Design review of a minibinder against a MarR family protein

A tryptophan, the only one in this MarR family protein from Bacillota, marks one end of the binding site. From there, a largely helical surface runs past several phenylalanines and a short loop to a methionine and nearby arginines. The structures described here are predictions, and every verdict is computed from their interfaces, not measured.

Target sequence: MNKNSADYADEIIDLYSLLWDDFHKISFAQFKKYKFTAPQAMAVRQLKRTSYITLKELSEDLSLSKSTVSGIVDRLEKQCVVVREIPEDNRRTVRLSLSPEFIKDTDSTYIKKNCILDTIKNTDIKDIEKMIYGLEKFHTMLSANSKADKTNGDEEHY

Starting binder, 90 residues: QSLASAALDVAAQFILFMDDPPLDLFLDPKNYELALEVIEKYSGSKSVDELVDEILDEGMKEQGDSMDEEDKEFVKRVMRKAFKKVREEQ

Predicted starting complex, target first:
């Protein structure tokens, strides 16, 4: 059976898209457990951008009243998503951060690595080596073609 | 909560993946079902852009507007892609 170059290109694109979404499905499921409303998701995103901020600062960042944001933070704290800290040098000020447990639980790299480890746990090492070879080869080929189209430049091997 | 508020909640979850979003917005089939319900309730001769604007406005009216302009544009793109796909399949 003979596949032409267009058939191989279609197959590669399909596999890439499936793998891309396979990893996202796992990460998406982790966030879905929290059932964030849109304002809660925005609060989480803002605390990822700028950690260790006051309720007033978060309220200003979200353009919501302090009472509304206080309710959002209360729920996120109950879910162990946000932690409140009182600095030793200013005990009248409460600072807000994402909890270390939430950061780890939702870290894309950590989730993907654990998924890969579980998947390959009972996989023949020859098949693992074939997967790595194929990915490495494809990356090298794409990088060489991209640089060949643009005159002389250093090659990237990622 | 309203359908608009629920749709906004779902679309906003994708902000947490803004840098590398999934290619298929309907990895969770409940998101497809929600988009169908929104289209059925808000249907008529509205364009997809008009539908997206209405859902965003109604959802923010219910929840408060916590998004900057970049976040709003991202949410609109997510909703536009979702509603366009569902309409094309009907």
């Amino acid at each position: 059976m003979n596949k032409n170059s267009a058939d191989y290109a279609d197959e590669i694109i399909d596999l890439y898209s499936l793998l891309w979404d396979d990893f996202h499905k796992i990460s998406f499921a982790q966030f879905k457990k929290y059932k964030f409303t849109a304002p809660q998701a925005m609060a989480v995103r803002q605390l990822k951008r700028t950690s260790y901020i006051t309720l007033k600062e978060l309220s200003e960042d979200l353009s919501l009243s302090k009472s509304t944001v206080s309710g959002i933070v209360d729920r996120l704290e109950k879910q162990c998503v946000v932690v409140r800290e009182i600095p030793e040098d200013n005990r009248r000020t409460v600072r807000l951060s994402l909890s270390p447990e939430f950061i780890k639980d939702t870290d894309s790299t950590y989730i993907k690595k654990n998924c890969i480890l579980d998947t390959i746990k009972n996989t023949d090492i020859k098949d693992i080596e074939k997967m790595i070879y194929g990915l490495e080869k494809f990356h090298t080929m794409l990088s060489a073609n991209s640089k060949a189209d643009k005159t002389n430049g250093d090659e990237e091997h990622y | 909560q309203s359908l608009a508020s629920a749709a906004l909640d779902v679309a906003a979850q994708f902000i947490l993946f803004m840098d590398d979003p999934p290619l298929d917005l309907f990895l969770d089939p409940k998101n497809y079902e929600l988009a169908l319900e929104v289209i059925e309730k808000y249907s008529g001769s509205k364009s997809v852009d008009e539908l997206v604007d209405e859902i965003l406005d109604e959802g923010m009216k219910e929840q408060g507007d916590s998004m900057d302009e970049e976040d709003k544009e991202f949410v609109k793109r997510v909703m536009r892609k979702a509603f366009k796909k569902v309409r094309e399949e009907q």

At the start, the binder's first helix lies across target F28, F31, A38, M42 and R45. The loop after it reaches target W20, D21 and H24, while a later loop, between the third and fourth helices, sits by target M42, L62 and L64. Each round makes replacements in the incumbent, the best binder so far.

Round 1 makes I15F, and the calculation has no real preference. In the first helix, phenylalanine rests against target M42 and R45 just as isoleucine does. The larger side chain seems to fit without finding a new partner, and I15 stays.

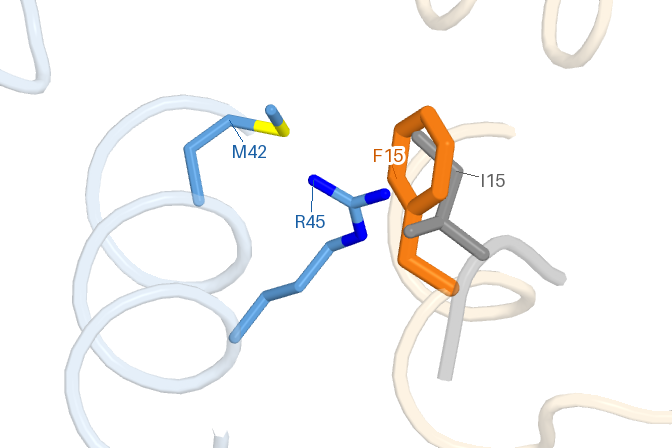
I15F beside target M42 and R45, with the old side chain in gray, the new one in orange and target residues in blue. In every panel, a dashed line is a polar contact in that particular model; the text goes by what most predictions agree on, which may be fewer bonds.

Round 2 tries F26L, which is strongly favored. Neither side chain at this loop position keeps a steady hold on the target. Elsewhere, binder M18 gains contact with target W20 and binder S66 loses target L62. The smaller residue may let the loop settle differently, but direct contacts do not explain so large a gain. L26 is carried forward.

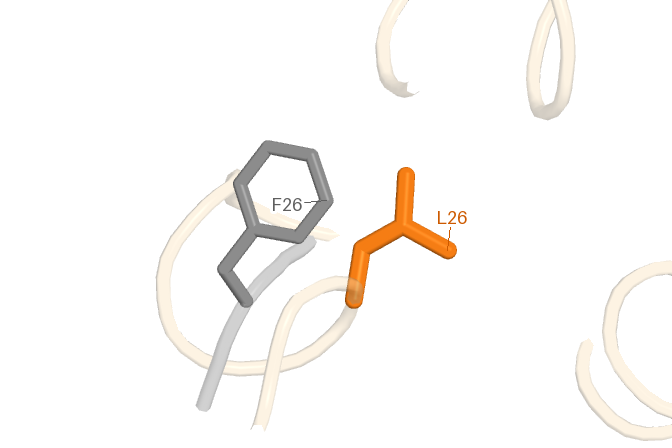
F26L, with no target residue near enough to draw.

In round 3, L16K is strongly disfavored. The leucine, on the first helix, nestles among target F31, F36, A41, V44 and R45, whereas the lysine variant cannot be placed reliably. The likely cost is burying a positive charge in a mostly nonpolar pocket bordered by arginine. The incumbent stands.

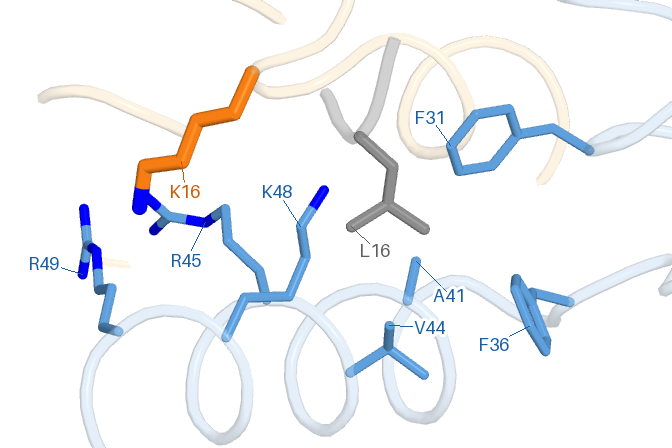
L16K laid onto the earlier design's pose, among target F31, F36, A41, V44 and R45.

Round 4 introduces D9H, and the calculation disfavors it heavily. The aspartate, also on the first helix, lies against target T37 and hydrogen bonds to the backbone of target A38. With histidine, no dependable binding arrangement emerges. A small carboxylate suits an exposed backbone amide at the start of a helix, a role that histidine probably fills poorly. D9 is retained.

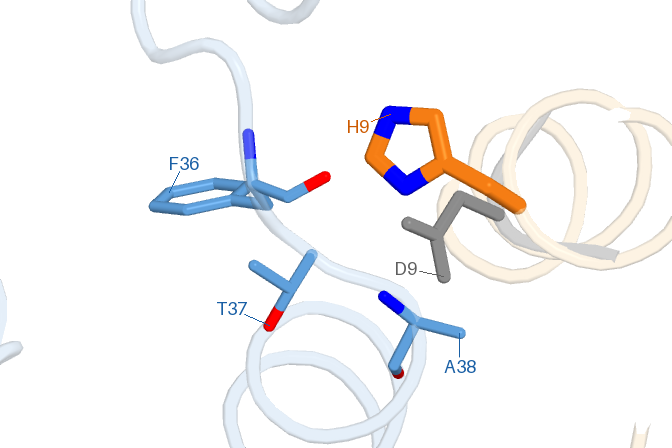
D9H beside target F36, T37 and A38.

Round 5 pairs D65F with F74K, and the pair is favored. In the later loop, aspartate only grazes target L62, S63 and L64, while phenylalanine meets target A38, P39, M42 and L64. On the fourth helix, F74 has no lasting target contact, and lysine brings a like charge near target R45. Binder D71 gains a salt bridge to target R49 and binder I15 a backbone hydrogen bond to target R45, although binder L16 and F17 lose some packing. The benefit could come from either replacement or from these wider adjustments. Both enter the incumbent.

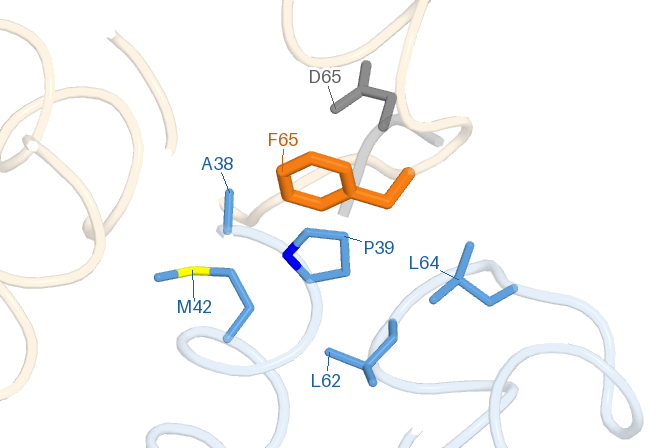
D65F with target A38, P39, M42, L62 and L64.

D9N and F65Q, in round 6, are strongly disfavored together. Asparagine gives up the backbone bond to target A38 and merely brushes target K32 and K35. Glutamine trades the ring's nonpolar contacts for a hydrogen bond to target T37, and the binder shifts. Losing the charge at position 9 is a plausible cause, though the two effects cannot be separated. Neither replacement is kept.

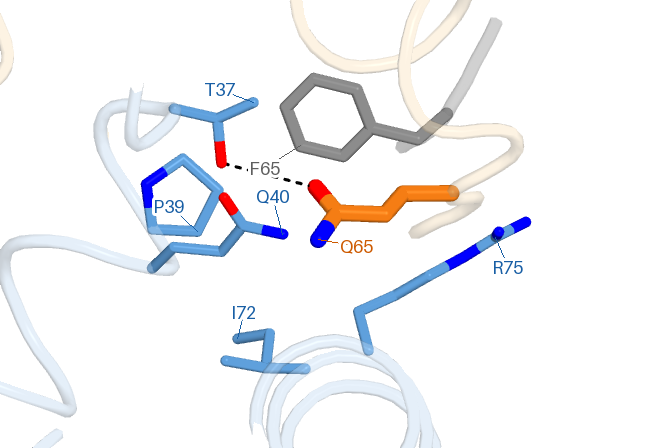
F65Q, with the old binder laid onto the new pose, near target T37, P39, Q40, I72 and R75.

Round 7 combines L25I and D71Y and comes out about level with the incumbent. Loop residue 25 keeps target K25 and F28 and adds target H24. On the fourth helix, tyrosine still touches target M42 and R45 but cannot form the aspartate's salt bridges to target R45 and R49, and binder I15 loses its contacts. Binder D68 and E70 form new bridges to these arginines, which may compensate. The incumbent is unchanged.

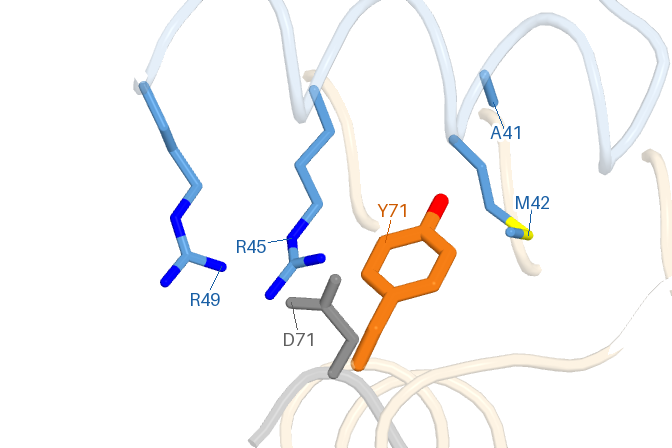
D71Y beside target A41, M42, R45 and R49.

Round 8 makes F65A, which is neither favored nor disfavored. Alanine retains target P39 and lets go of target A38, M42 and L64. The ring's broader packing therefore appears dispensable, a caution against crediting it for the gain in round 5. F65 remains.

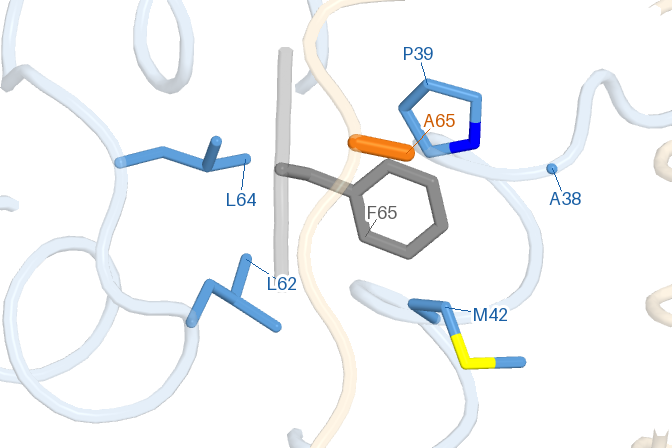
F65A with target A38, P39, M42, L62 and L64.

In round 9, L8E with M67I is disfavored by a wide margin. Before, L8 on the first helix leans on target A38, and M67 in the later loop on target M42. Afterward the binder sits differently, with glutamate against target T37 and hydrogen bonded to the target A38 backbone, and isoleucine against target T68. Either the new charge or the branched side chain could upset the original fit, and both are dropped.

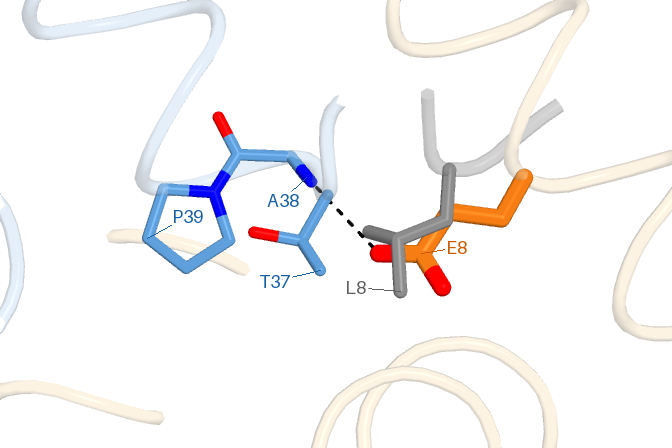
L8E, with the old binder laid onto the new pose, beside target T37, A38 and P39.

Round 10 tests F65V and leaves the ranking essentially unmoved. Valine reaches target A38 and P39 but not M42 or L64. As with alanine, a smaller nonpolar residue seems sufficient here, and the incumbent holds.

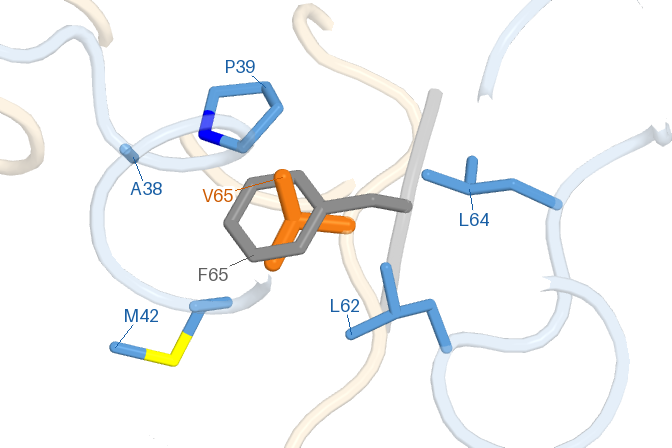
F65V with target A38, P39, M42, L62 and L64.

Round 11 brings Q13M and M18A, to which the calculation is indifferent. On the first helix, position 13 exchanges hydrogen bonds to the backbone of target Y34 and F36 for packing against target F28, F31 and F36. In the following loop, alanine loses the hold M18 has on target H24 and F28, while binder L16 and F17 regain some packing. Gains and losses may cancel, and neither replacement is adopted.

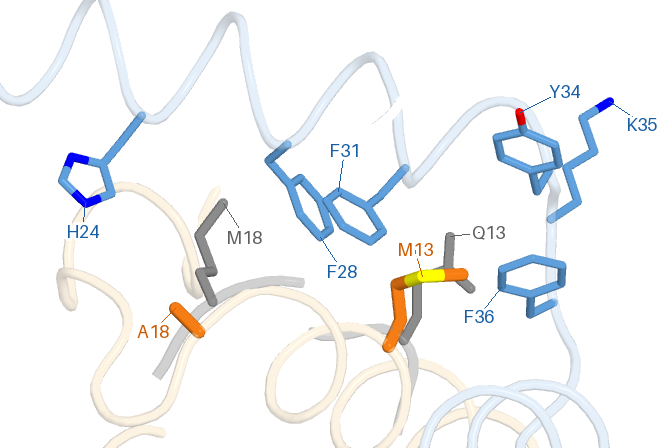
Q13M and M18A with target H24, F28, F31, Y34, K35 and F36.

For round 12 the replacements are D9P and Q13N, and they are heavily disfavored. Proline has no side-chain acceptor for the target A38 backbone and ends up against target K32. The shorter amide at position 13 bonds to the backbone of target F28 instead of Y34 and F36. The binder takes a different pose, plausibly because both polar links to the target's short loop are gone. The incumbent stays.

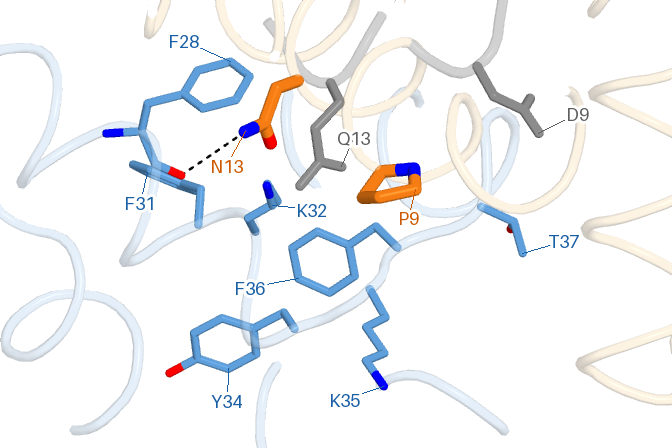
Q13N and D9P near target F28, F31, K32, Y34, F36 and T37.

Round 13 joins F14I to D24I, and the calculation disfavors the result. F14, on the first helix, lies against target F28, while loop residue D24 sits near the like charge of target D21. Neither isoleucine keeps a steady contact, and the binder docks differently. Any relief from charge repulsion seems to be outweighed, perhaps by the lost aromatic contact. Both are set aside.

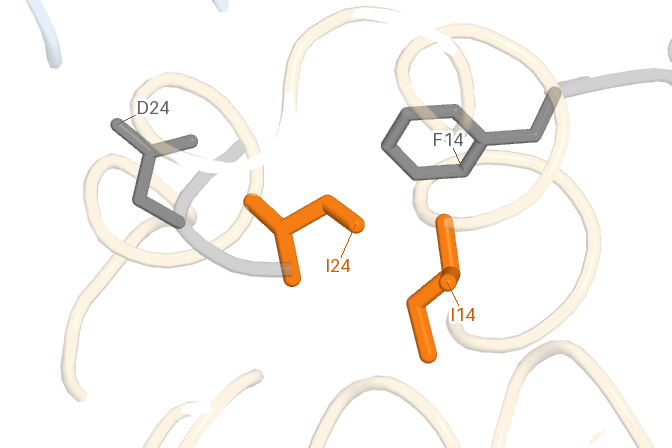
D24I and F14I, with the old binder laid onto the new pose and no target residue close enough to draw.

Round 14 makes D24S and M67R, a combination the calculation favors. Serine turns the like-charge encounter with target D21 into a hydrogen bond. Position 67 leaves target M42 to lie against target S63, bonding to its backbone and also forming a backbone-to-backbone hydrogen bond with target L62. Binder L16 recovers target F31, and binder F17 recovers target H24 and S27, although binder F65 loses some packing and binder D68 its bridge to target R49. Better polar pairing in either loop could account for the gain. Both replacements join the incumbent.

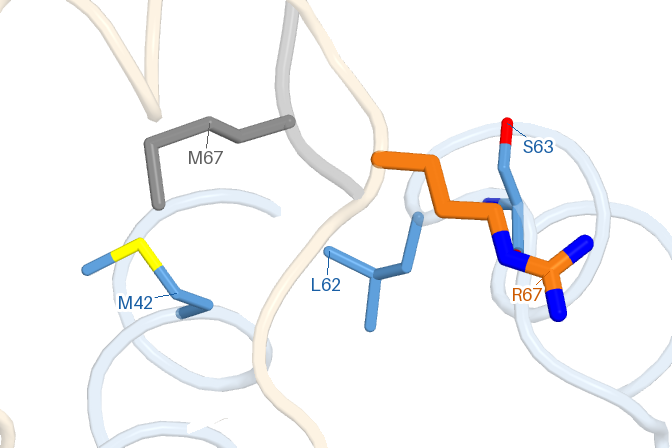
M67R beside target M42, L62 and S63.

F14Y, in round 15, draws about even with the incumbent. Tyrosine rests on target F28 as phenylalanine does, suggesting that the ring preserves the contact and the hydroxyl adds little. F14 is kept.

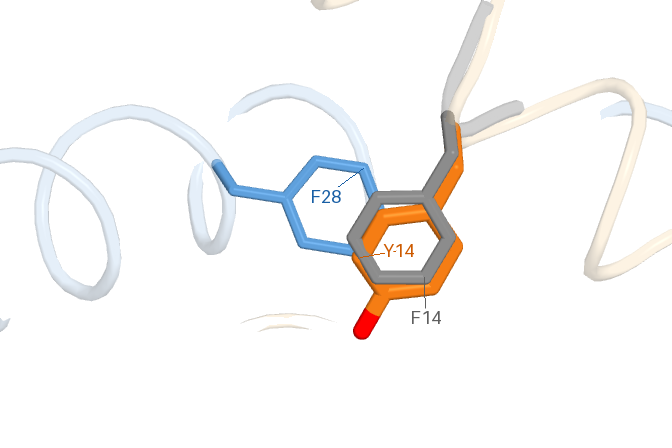
F14Y beside target F28.

Round 16 tries I15L with F65I, and the pair is strongly disfavored. Leucine loses the packing of I15 on target M42 and R45, along with its backbone hydrogen bond to that arginine. Position 65 moves from target A38 and M42 to target P39, M42 and L64, and binder R67 loses its bond to target L62. Since alanine and valine are tolerated at 65 in the previous incumbent, suspicion falls more on position 15, though no variant isolates I15L. Neither goes forward.

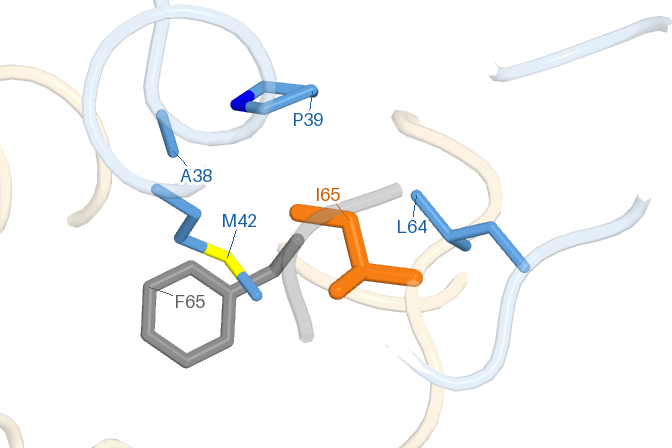
F65I with target A38, P39, M42 and L64.

In round 17, the calculation weighs F14I with F65G and disfavors them sharply. Isoleucine again loses target F28, and glycine gives up target A38 and M42. The binder shifts, separating its S66 from target M42 and breaking the bond between its R67 and target L62. The missing ring at 14 and a more flexible loop may both contribute. The incumbent is retained.

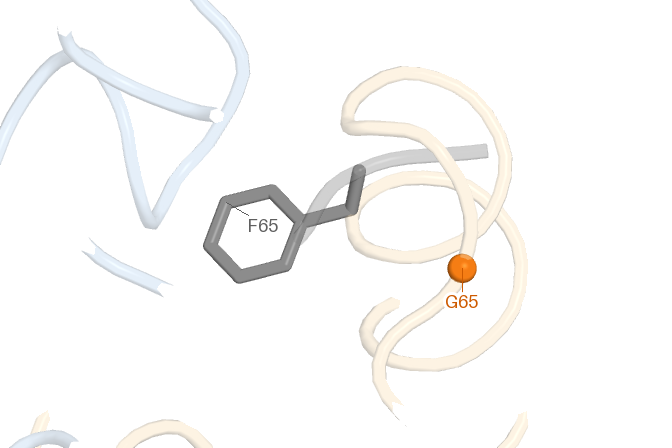
F65G, with the old binder laid onto the new pose and no target residue within drawing range.

Round 18 combines D9K and R67H, which are disfavored by a large margin. In the incumbent, D9 bonds to the backbone of target A38, and R67 to that of target L62 and S63. The variant has no trustworthy placement, so its contacts cannot be read. Lysine cannot accept the hydrogen bond that aspartate does, which fits the other results at position 9, but histidine may share the blame. Neither is taken up.

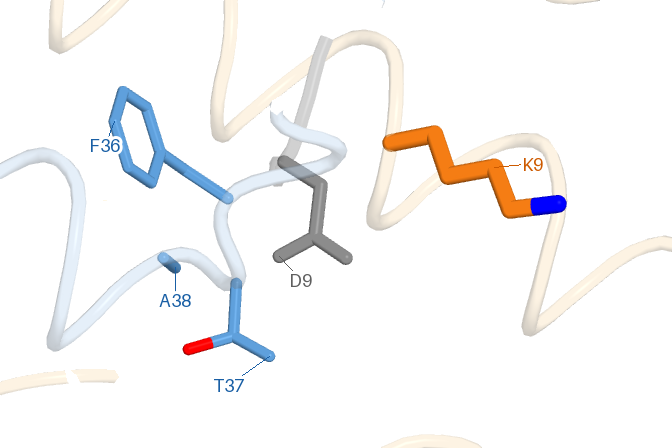
D9K beside target F36, T37 and A38.

The best design overall is the incumbent from round 14, carrying D24S, F26L, D65F, M67R and F74K. The calculation strongly favors it over the start and models its interface with confidence.

Final sequence: QSLASAALDVAAQFILFMDDPPLSLLLDPKNYELALEVIEKYSGSKSVDELVDEILDEGMKEQGFSRDEEDKEKVKRVMRKAFKKVREEQ

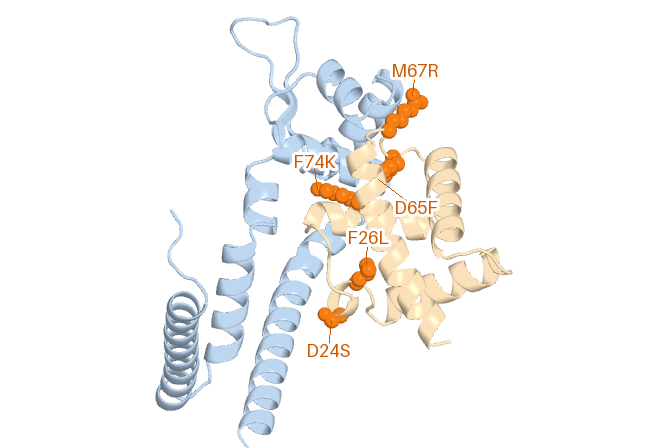
The whole final complex, with the target in pale blue, the binder in pale orange and side chains that differ from the start as orange spheres.

Against this target, the predictions favor a first helix that combines nonpolar packing with hydrogen bonds to exposed backbone. The clearest preferences, each tested alone, are aspartate at binder position 9 for the target A38 backbone and leucine at 16 for the pocket by target F31 and F36. Position 14 appears to want an aromatic ring against target F28, alongside the untested binder F17. Position 15 accepts isoleucine or phenylalanine against target M42 and R45.

In the binder's loops, the predictions favor leucine over phenylalanine at 26 and, as a pair, serine at 24 facing target D21 with arginine at 67 along target L62 and S63. Position 65 accepts phenylalanine, valine or alanine, and the separate value of binder K74 is unknown. Predicted binding falls with lysine at 16 and in every variant that replaces D9. Isoleucine at 14, leucine at 15, glutamate at 8 and glycine at 65 are also best avoided, though the evidence against them comes only from paired replacements.